# Tuning a minibinder against a PadR family regulator

The target is a PadR family transcriptional regulator from a Thermoprotei archaeon.

Target sequence: MFRRKFYRKIKKELSAGFYAVIIMMILSKYGACYGYKILKIIQELSQGFLKPSESTIYELLHSLQKEGVVKSYWAEVSGGVPRKYYELTEEGRKCLSEILSLVEDFLKAFERIRGELL

Starting binder: MDENISDEERWDIIEAVAEEAVEEVKEHGLSRKEARKLVRELLEEYVGEEVSDEMVDAAMKLVDIYLN

The two are predicted to dock like this:
Amino acid sequence: MFRRKFYRKIKKELSAGFYAVIIMMILSKYGACYGYKILKIIQELSQGFLKPSESTIYELLHSLQKEGVVKSYWAEVSGGVPRKYYELTEEGRKCLSEILSLVEDFLKAFERIRGELL
Amino acid sequence: MDENISDEERWDIIEAVAEEAVEEVKEHGLSRKEARKLVRELLEEYVGEEVSDEMVDAAMKLVDIYLN
């Protein structure tokens, strides 16, 4: 019980560092997507391991748009309900390759530290 | 509470309402209380019935994110 609560805390903290990169990879592979679909793709591809909250996705998409990494547009779906689509900008696509190298560097550093200490 | 709409529709409505509310706050200088009243009215227009305080809170959270 105590160990499960602590485990969930650490999982949330570790996961938070990856969601922005994961969103960028999803948009790179599938093109424009809406927020709910992005949330579902994360759950699907992680086989349920990652379950970000709705607010986490909203905050990340907003932040990525403010940074110029994504842009958005509205489209109408059947029934008259508007839907907001997000896609990588040209700058976002360029940034993605650099960010993936950064992730690789973090993974290498983690493995080096793990090998030294364990 | 919002059983007549899917989770997917709920997401889309909240996002649309929050963005419209943000525009009105910026254009007319609405207080947070006024923004919340507007959000509820807009949500009810899309849903076609009264909405829960939980749905209003979700939209207001997104308004707060967008105003930041």
């Amino acid at each position: 019980m105590f160990r499960r609560k602590f485990y969930r805390k650490i999982k949330k903290e570790l996961s938070a560092g990856f969601y922005a990169v994961i969103i960028m990879m999803i948009l790179s592979k599938y093109g424009a997507c809406y927020g709910y679909k992005i949330l579902k793709i994360i759950q699907e591809l992680s086989q349920g391991f990652l379950k970000p909250s709705e607010s986490t996705i909203y905050e990340l998409l907003h932040s990525l748009q403010k940074e110029g990494v994504v842009k958005s547009y509205w489209a109408e779906v059947s029934g008259g309900v508007p839907r907001k689509y997000y896609e990588l900008t040209e700058e976002g696509r360029k940034c993605l390759s650099e960010i993936l190298s950064l992730v690789e560097d973090f993974l290498k550093a983690f493995e080096r530290i793990r090998g030294e200490l364990l | 509470m919002d059983e007549n709409i899917s989770d997917e529709e709920r997401w889309d409505i909240i996002e649309a309402v929050a963005e419209e509310a943000v525009e009105e706050v910026k254009e007319h200088g609405l207080s947070r209380k006024e923004a919340r009243k507007l959000v509820r009215e807009l949500l009810e227009e899309y849903v076609g019935e009264e909405v829960s305080d939980e749905m209003v809170d979700a939209a207001m959270k997104l308004v707060d994110i967008y105003l930041n």

All structures and binding effects described here are computed, and none has been measured.

## The first helix and the target's tyrosines

The mutant D7F+W11I+N68Q is expected to be a weaker binder than the starting design, which remains the reference, the best design so far. Binder W11 lies against target G35, Y36, L39, E54, I57 and Y58, a patch that isoleucine only grazes. F7 still meets target Y36, while Q68 loses a backbone hydrogen bond to target K66. The missing aromatic ring is a likely cause, though no swap is isolated.

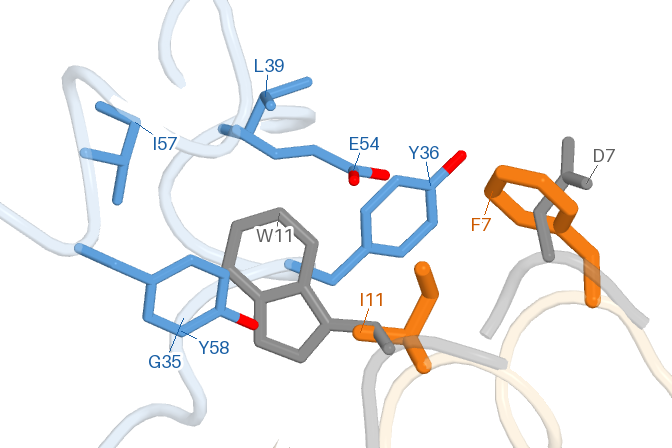
W11I and D7F near target Y36, E54 and Y58, with old side chains gray, new ones orange and target residues blue. In every panel, a dashed line is a polar contact in that particular model; some don't hold up in repeat predictions, and the text doesn't count them.

With W11F+E19D, the prediction is a stronger binder. Phenylalanine covers the same patch except target L39 and gains a backbone hydrogen bond to target Y58, which binder I14 now also touches. D19 keeps the salt bridge to target K84 but loses the hydrogen bond to target W74. The smaller ring may let the helix settle better. Both swaps enter the reference.

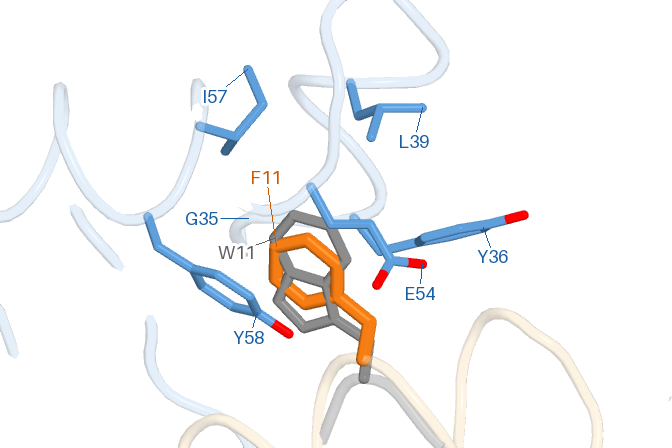
W11F among target G35, Y36, L39, E54, I57 and Y58.

## The acidic face and the third helix

E8H+N68D is expected to bind more weakly. Histidine preserves the hydrogen bond from binder E8 to target Y34 but gives up the salt bridge to target R83. Position 68 only brushes target K66 before and after, so the lost charge pair is the likelier explanation.

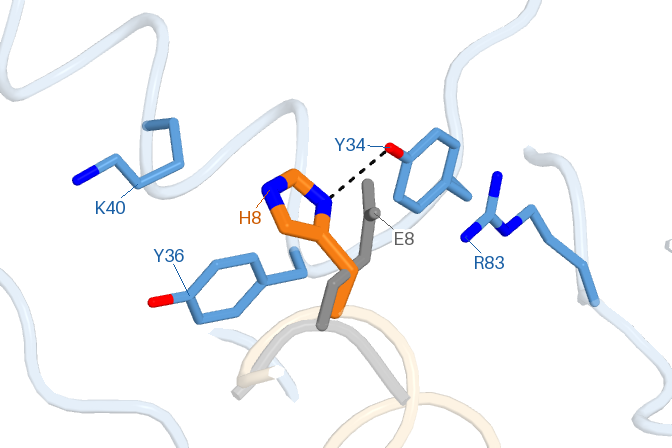
E8H beside target Y34, Y36 and R83.

A much weaker binder is predicted for E15Y+I65Y. Y15 still hydrogen bonds to target Y86, and Y65 still rests against target E59 and H62, although binder F11 loses target I57. These modest changes do not explain so large a drop.

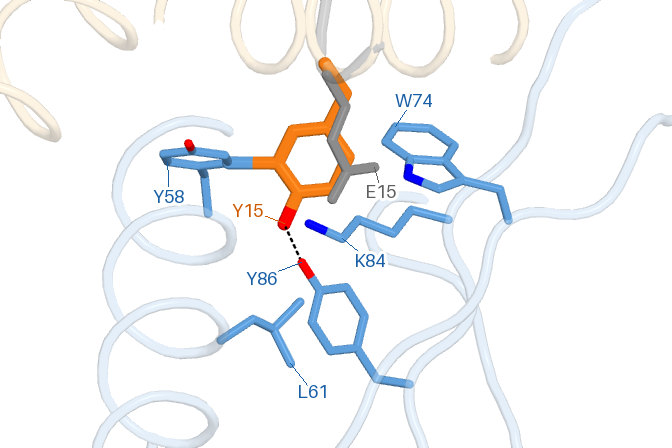
E15Y with target Y58, K84 and Y86.

D12F+I65H is also expected to be far weaker. F12 trades the salt bridge with target R83 for contact with target V81, and binder A16 and Y46 both leave target P82. H65 adds hydrogen bonds to target H62, S63 and the E59 backbone. These need not help, since polar groups must shed water to form them.

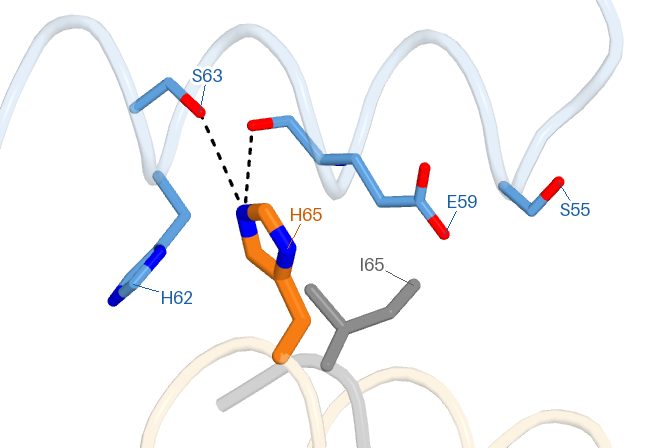
I65H facing target E59, H62 and S63.

For E8H+D12A, predicted binding falls sharply. Neither position now pairs with target R83, H8 loses target Y34, and binder F11 loses its backbone hydrogen bond to target Y58. The drop exceeds that of the earlier E8H mutant, suggesting that D12 matters in its own right.

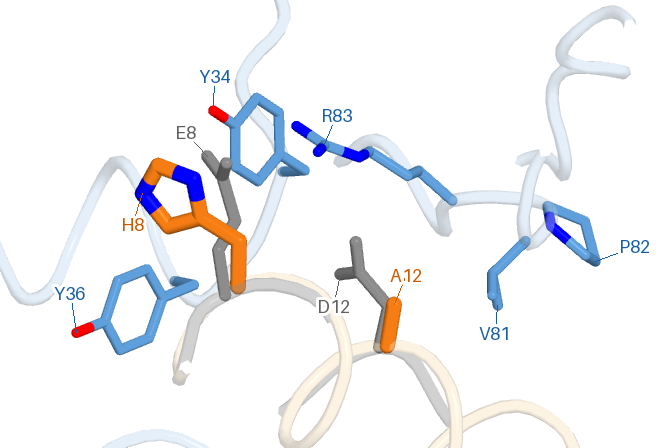
E8H and D12A near target Y34, Y36 and R83.

## Around target W74 and P82

The mutant A16V+V22A+M55F is expected to be a stronger binder. Of these positions, only 16 steadily touches the target, at W74 and P82, where valine offers the rings more nonpolar surface than alanine does. That may explain the gain, but A22 and F55 could act through the binder's fold. All three swaps are carried forward.

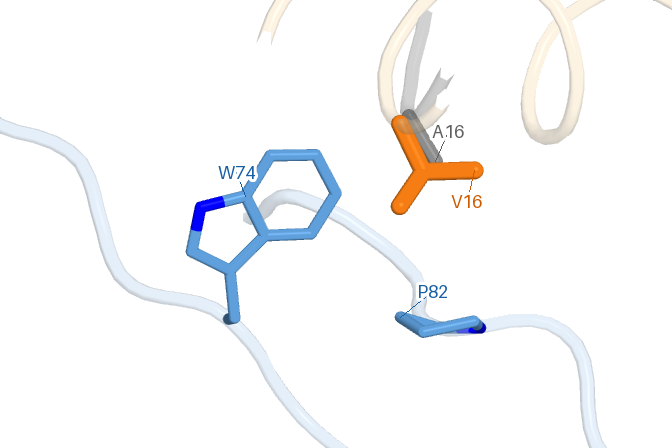
A16V against target W74 and P82.

E8W+E15Y gives a much weaker predicted binder than this new reference. W8 stays against target Y34 and Y36 but forfeits the hydrogen bond to the former and the salt bridge to target R83. Y15 reaches target W74 and K84 while losing the hydrogen bond to target Y86. Aromatic bulk appears to be a poor substitute for these polar pairings.

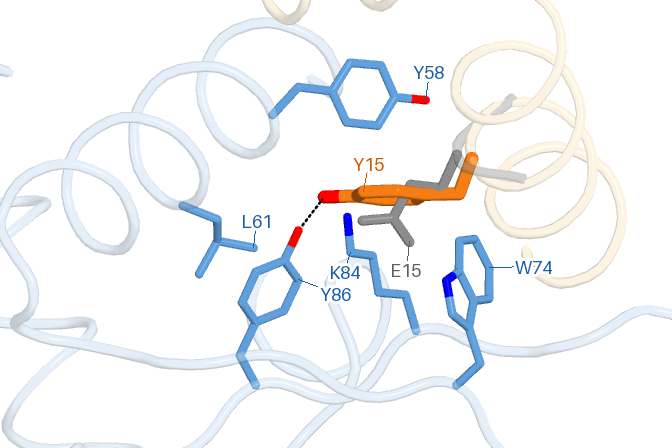
E15Y among target Y58, W74, K84 and Y86.

## Along the edges of the first helix

D7P+E49G is expected to leave binding about the same, and the reference stands. Proline touches target Y36 as aspartate does, and binder loop position 49 has no lasting target contact. Proline is often tolerated at the start of a helix, which may apply here.

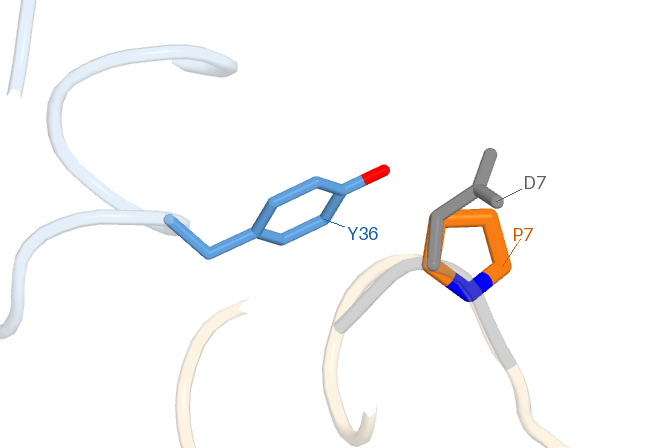
D7P next to target Y36.

Weaker binding is predicted for R10D+E15Q. In the reference, binder R10 forms a salt bridge with target E54, which aspartate cannot make. Q15 retains the contact with target Y58 and the hydrogen bond to target Y86, but carries no charge. Either swap could be responsible.

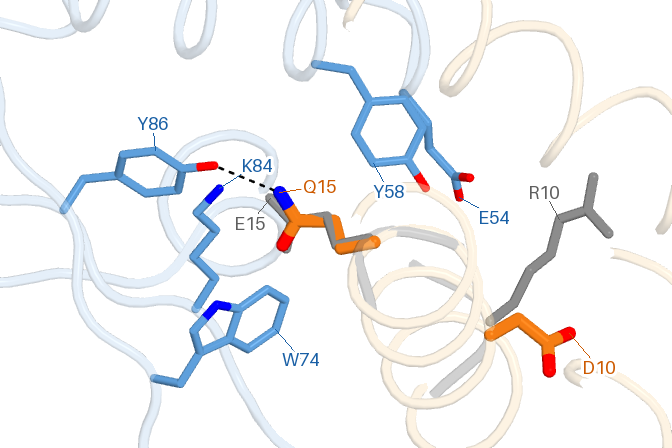
E15Q and R10D with target E54, Y58 and Y86.

With D7P+V39A, the expected binding is essentially unchanged, and neither swap is kept. P7 again meets target Y36, while position 39, in the binder's second helix, does not engage the target.

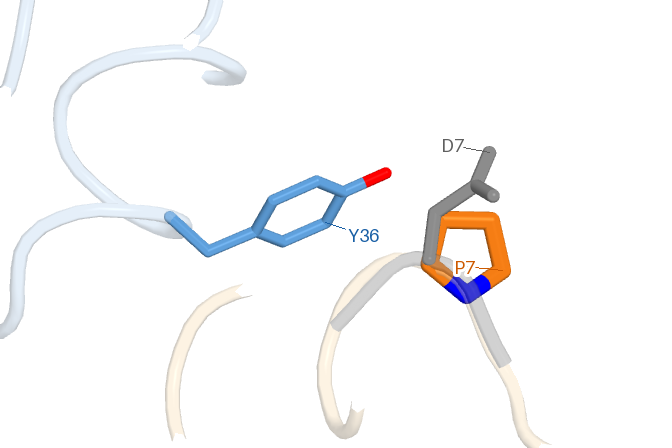
D7P alongside target Y36.

R10K+D19S is predicted to bind about as well as the reference, which stays in place. K10 loses the salt bridge to target E54, and S19 maintains contact with target W74. That bridge therefore seems dispensable. The cost of R10D+E15Q may instead come from placing an acid near target E54 or from neutralizing binder E15.

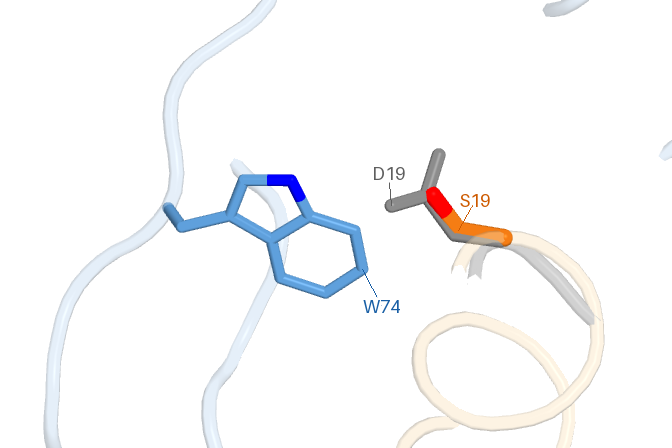
D19S beside target W74.

Little change is expected from N4D+D7P+E27A, which is not adopted. Binder positions 4 and 27 make no persistent target contact, and P7 once more preserves the contact with target Y36. Position 7 apparently has no need of a charge.

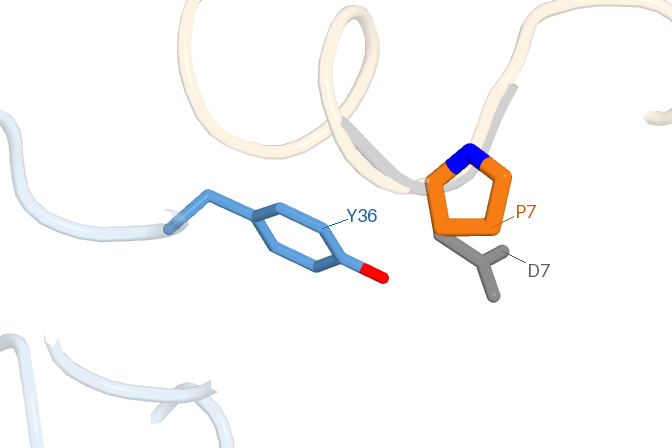
D7P with target Y36.

## The acids near target R83 and K84

D12Q+E15W is expected to be a weaker binder. Q12 touches target V81 and R83 without a salt bridge. W15 keeps the hydrogen bond to target Y86 and spreads onto target G35, E54, I57 and L61. Meanwhile binder D7, E8 and F11 lose packing against target Y36, Y34 and I57, respectively, so the large ring may gain ground at its neighbors' expense.

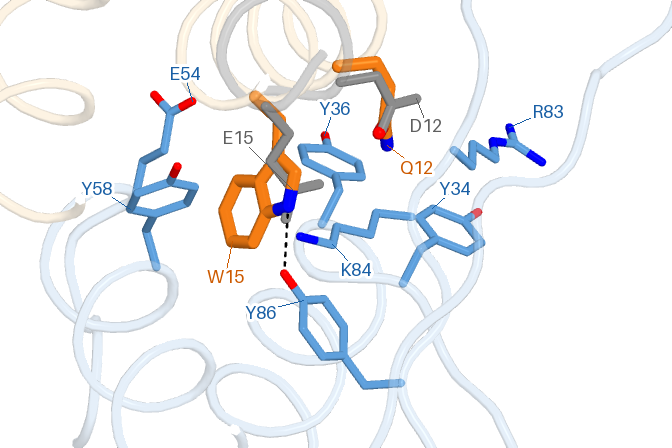
E15W and D12Q near target E54, Y58, R83 and Y86.

The prediction for E8M+D12V is likewise a weaker binder. M8 lies against target Y36 and R83, and V12 against target V81, but neither can balance the arginine's charge. Binder V16 and Y46 also lose contact with target P82.

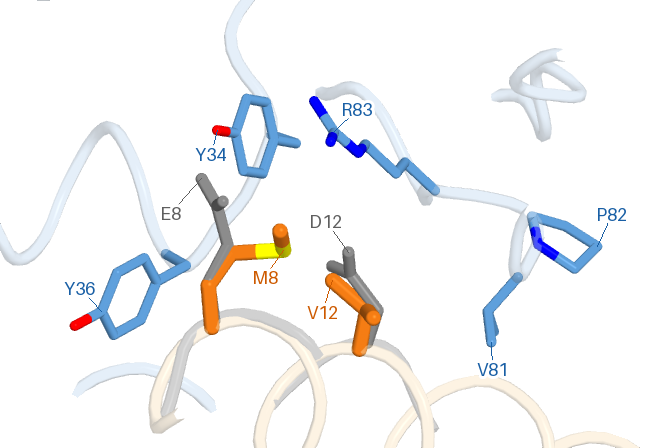
E8M and D12V around target Y36, V81 and R83.

D12W+I65H is expected to bind far more weakly. Tryptophan covers target V81, P82 and R83 but removes the salt bridge, and binder E15 loses its hydrogen bond to target Y86. H65 hydrogen bonds to target H62 and the E59 backbone. Both I65H mutants also replace D12, so the histidine's own effect is unresolved.

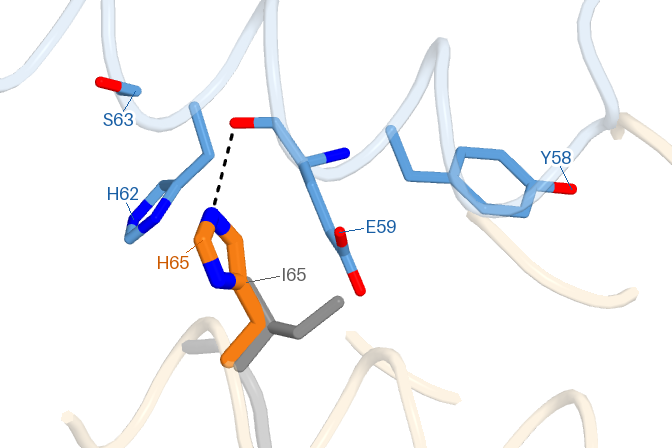
I65H near target Y58, E59, H62 and S63.

E8K+D12S+E15K yields a much weaker predicted binder. It cannot be placed reliably on the target, so its contacts are unknown. Replacing the acids removes the partners of target R83, and the new lysines plausibly repel target R83 and K84.

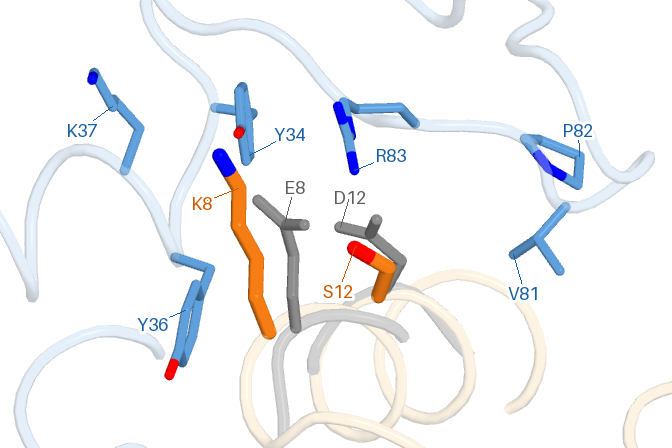
D12S and E8K, laid onto the earlier design's pose, near target Y34, K37 and R83.

## The third helix at target Y58 and H62

L62A+Y66F is expected to be a stronger binder. The small A62 still touches target Y58. F66 keeps the tyrosine's contact with target H62, adds a backbone hydrogen bond to it and reaches target Y58. Binder I65 gains target S55 and Y58, although binder K61 loses its hydrogen bond to that serine. Trimming the side chains may let the helix sit closer, and both swaps join the reference.

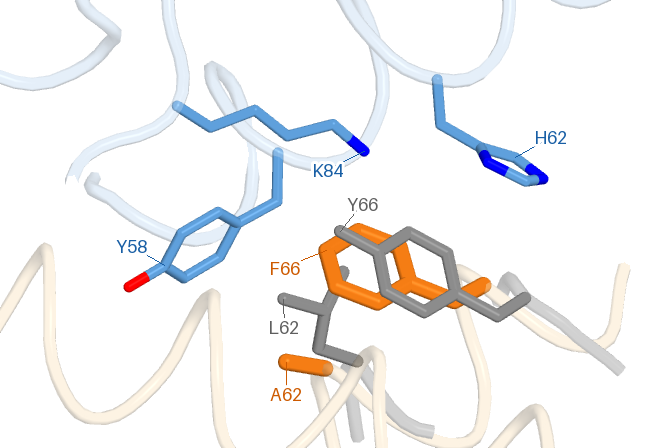
Y66F and L62A with target Y58, H62 and K84.

## The first helix at target Y34 and R83

For E8L+D12Y, a far weaker binder is expected. No dependable bound structure emerges, so the new contacts cannot be described. Both swaps remove acids that pair with target R83 in the reference, a likely reason for the loss.

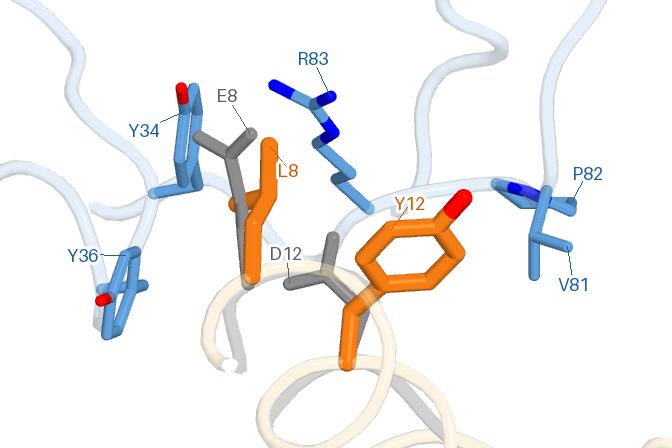
E8L and D12Y near target Y34, Y36, V81 and R83.

## The whole interface

The best design carries W11F+A16V+E19D+V22A+M55F+L62A+Y66F. It is expected to be a much stronger binder than the starting design, and its interface is modelled with confidence.

Final binder: MDENISDEERFDIIEVVADEAAEEVKEHGLSRKEARKLVRELLEEYVGEEVSDEFVDAAMKAVDIFLN

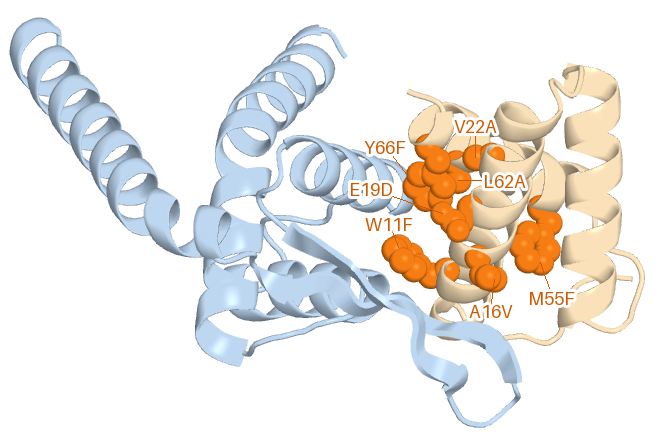
The final complex, with the target pale blue, the binder pale orange and side chains that differ from the start as orange spheres.

The predictions favor acids at binder positions 8 and 12, paired with target R83, and glutamate at 15, beside target K84 and hydrogen bonded to target Y86. Every mutant that replaces any of them is predicted to be weaker, though each contains more than one swap.

Around these acids, the predictions favor nonpolar side chains of fitting size. In the first helix, these are F11 on the patch between target Y36 and Y58, and V16 against target W74 and P82. In the third, a small A62 accompanies I65 and F66 over target Y58 and H62. Positions 7, 10 and 19 are more forgiving, accepting proline, lysine and serine, respectively.

The swaps to avoid are those that neutralize or reverse the key acids, even when a large ring adds contacts. Isoleucine at 11, aspartate at 10, and tyrosine or histidine at 65 also deserve caution, since they appear only in mutants predicted to be weaker.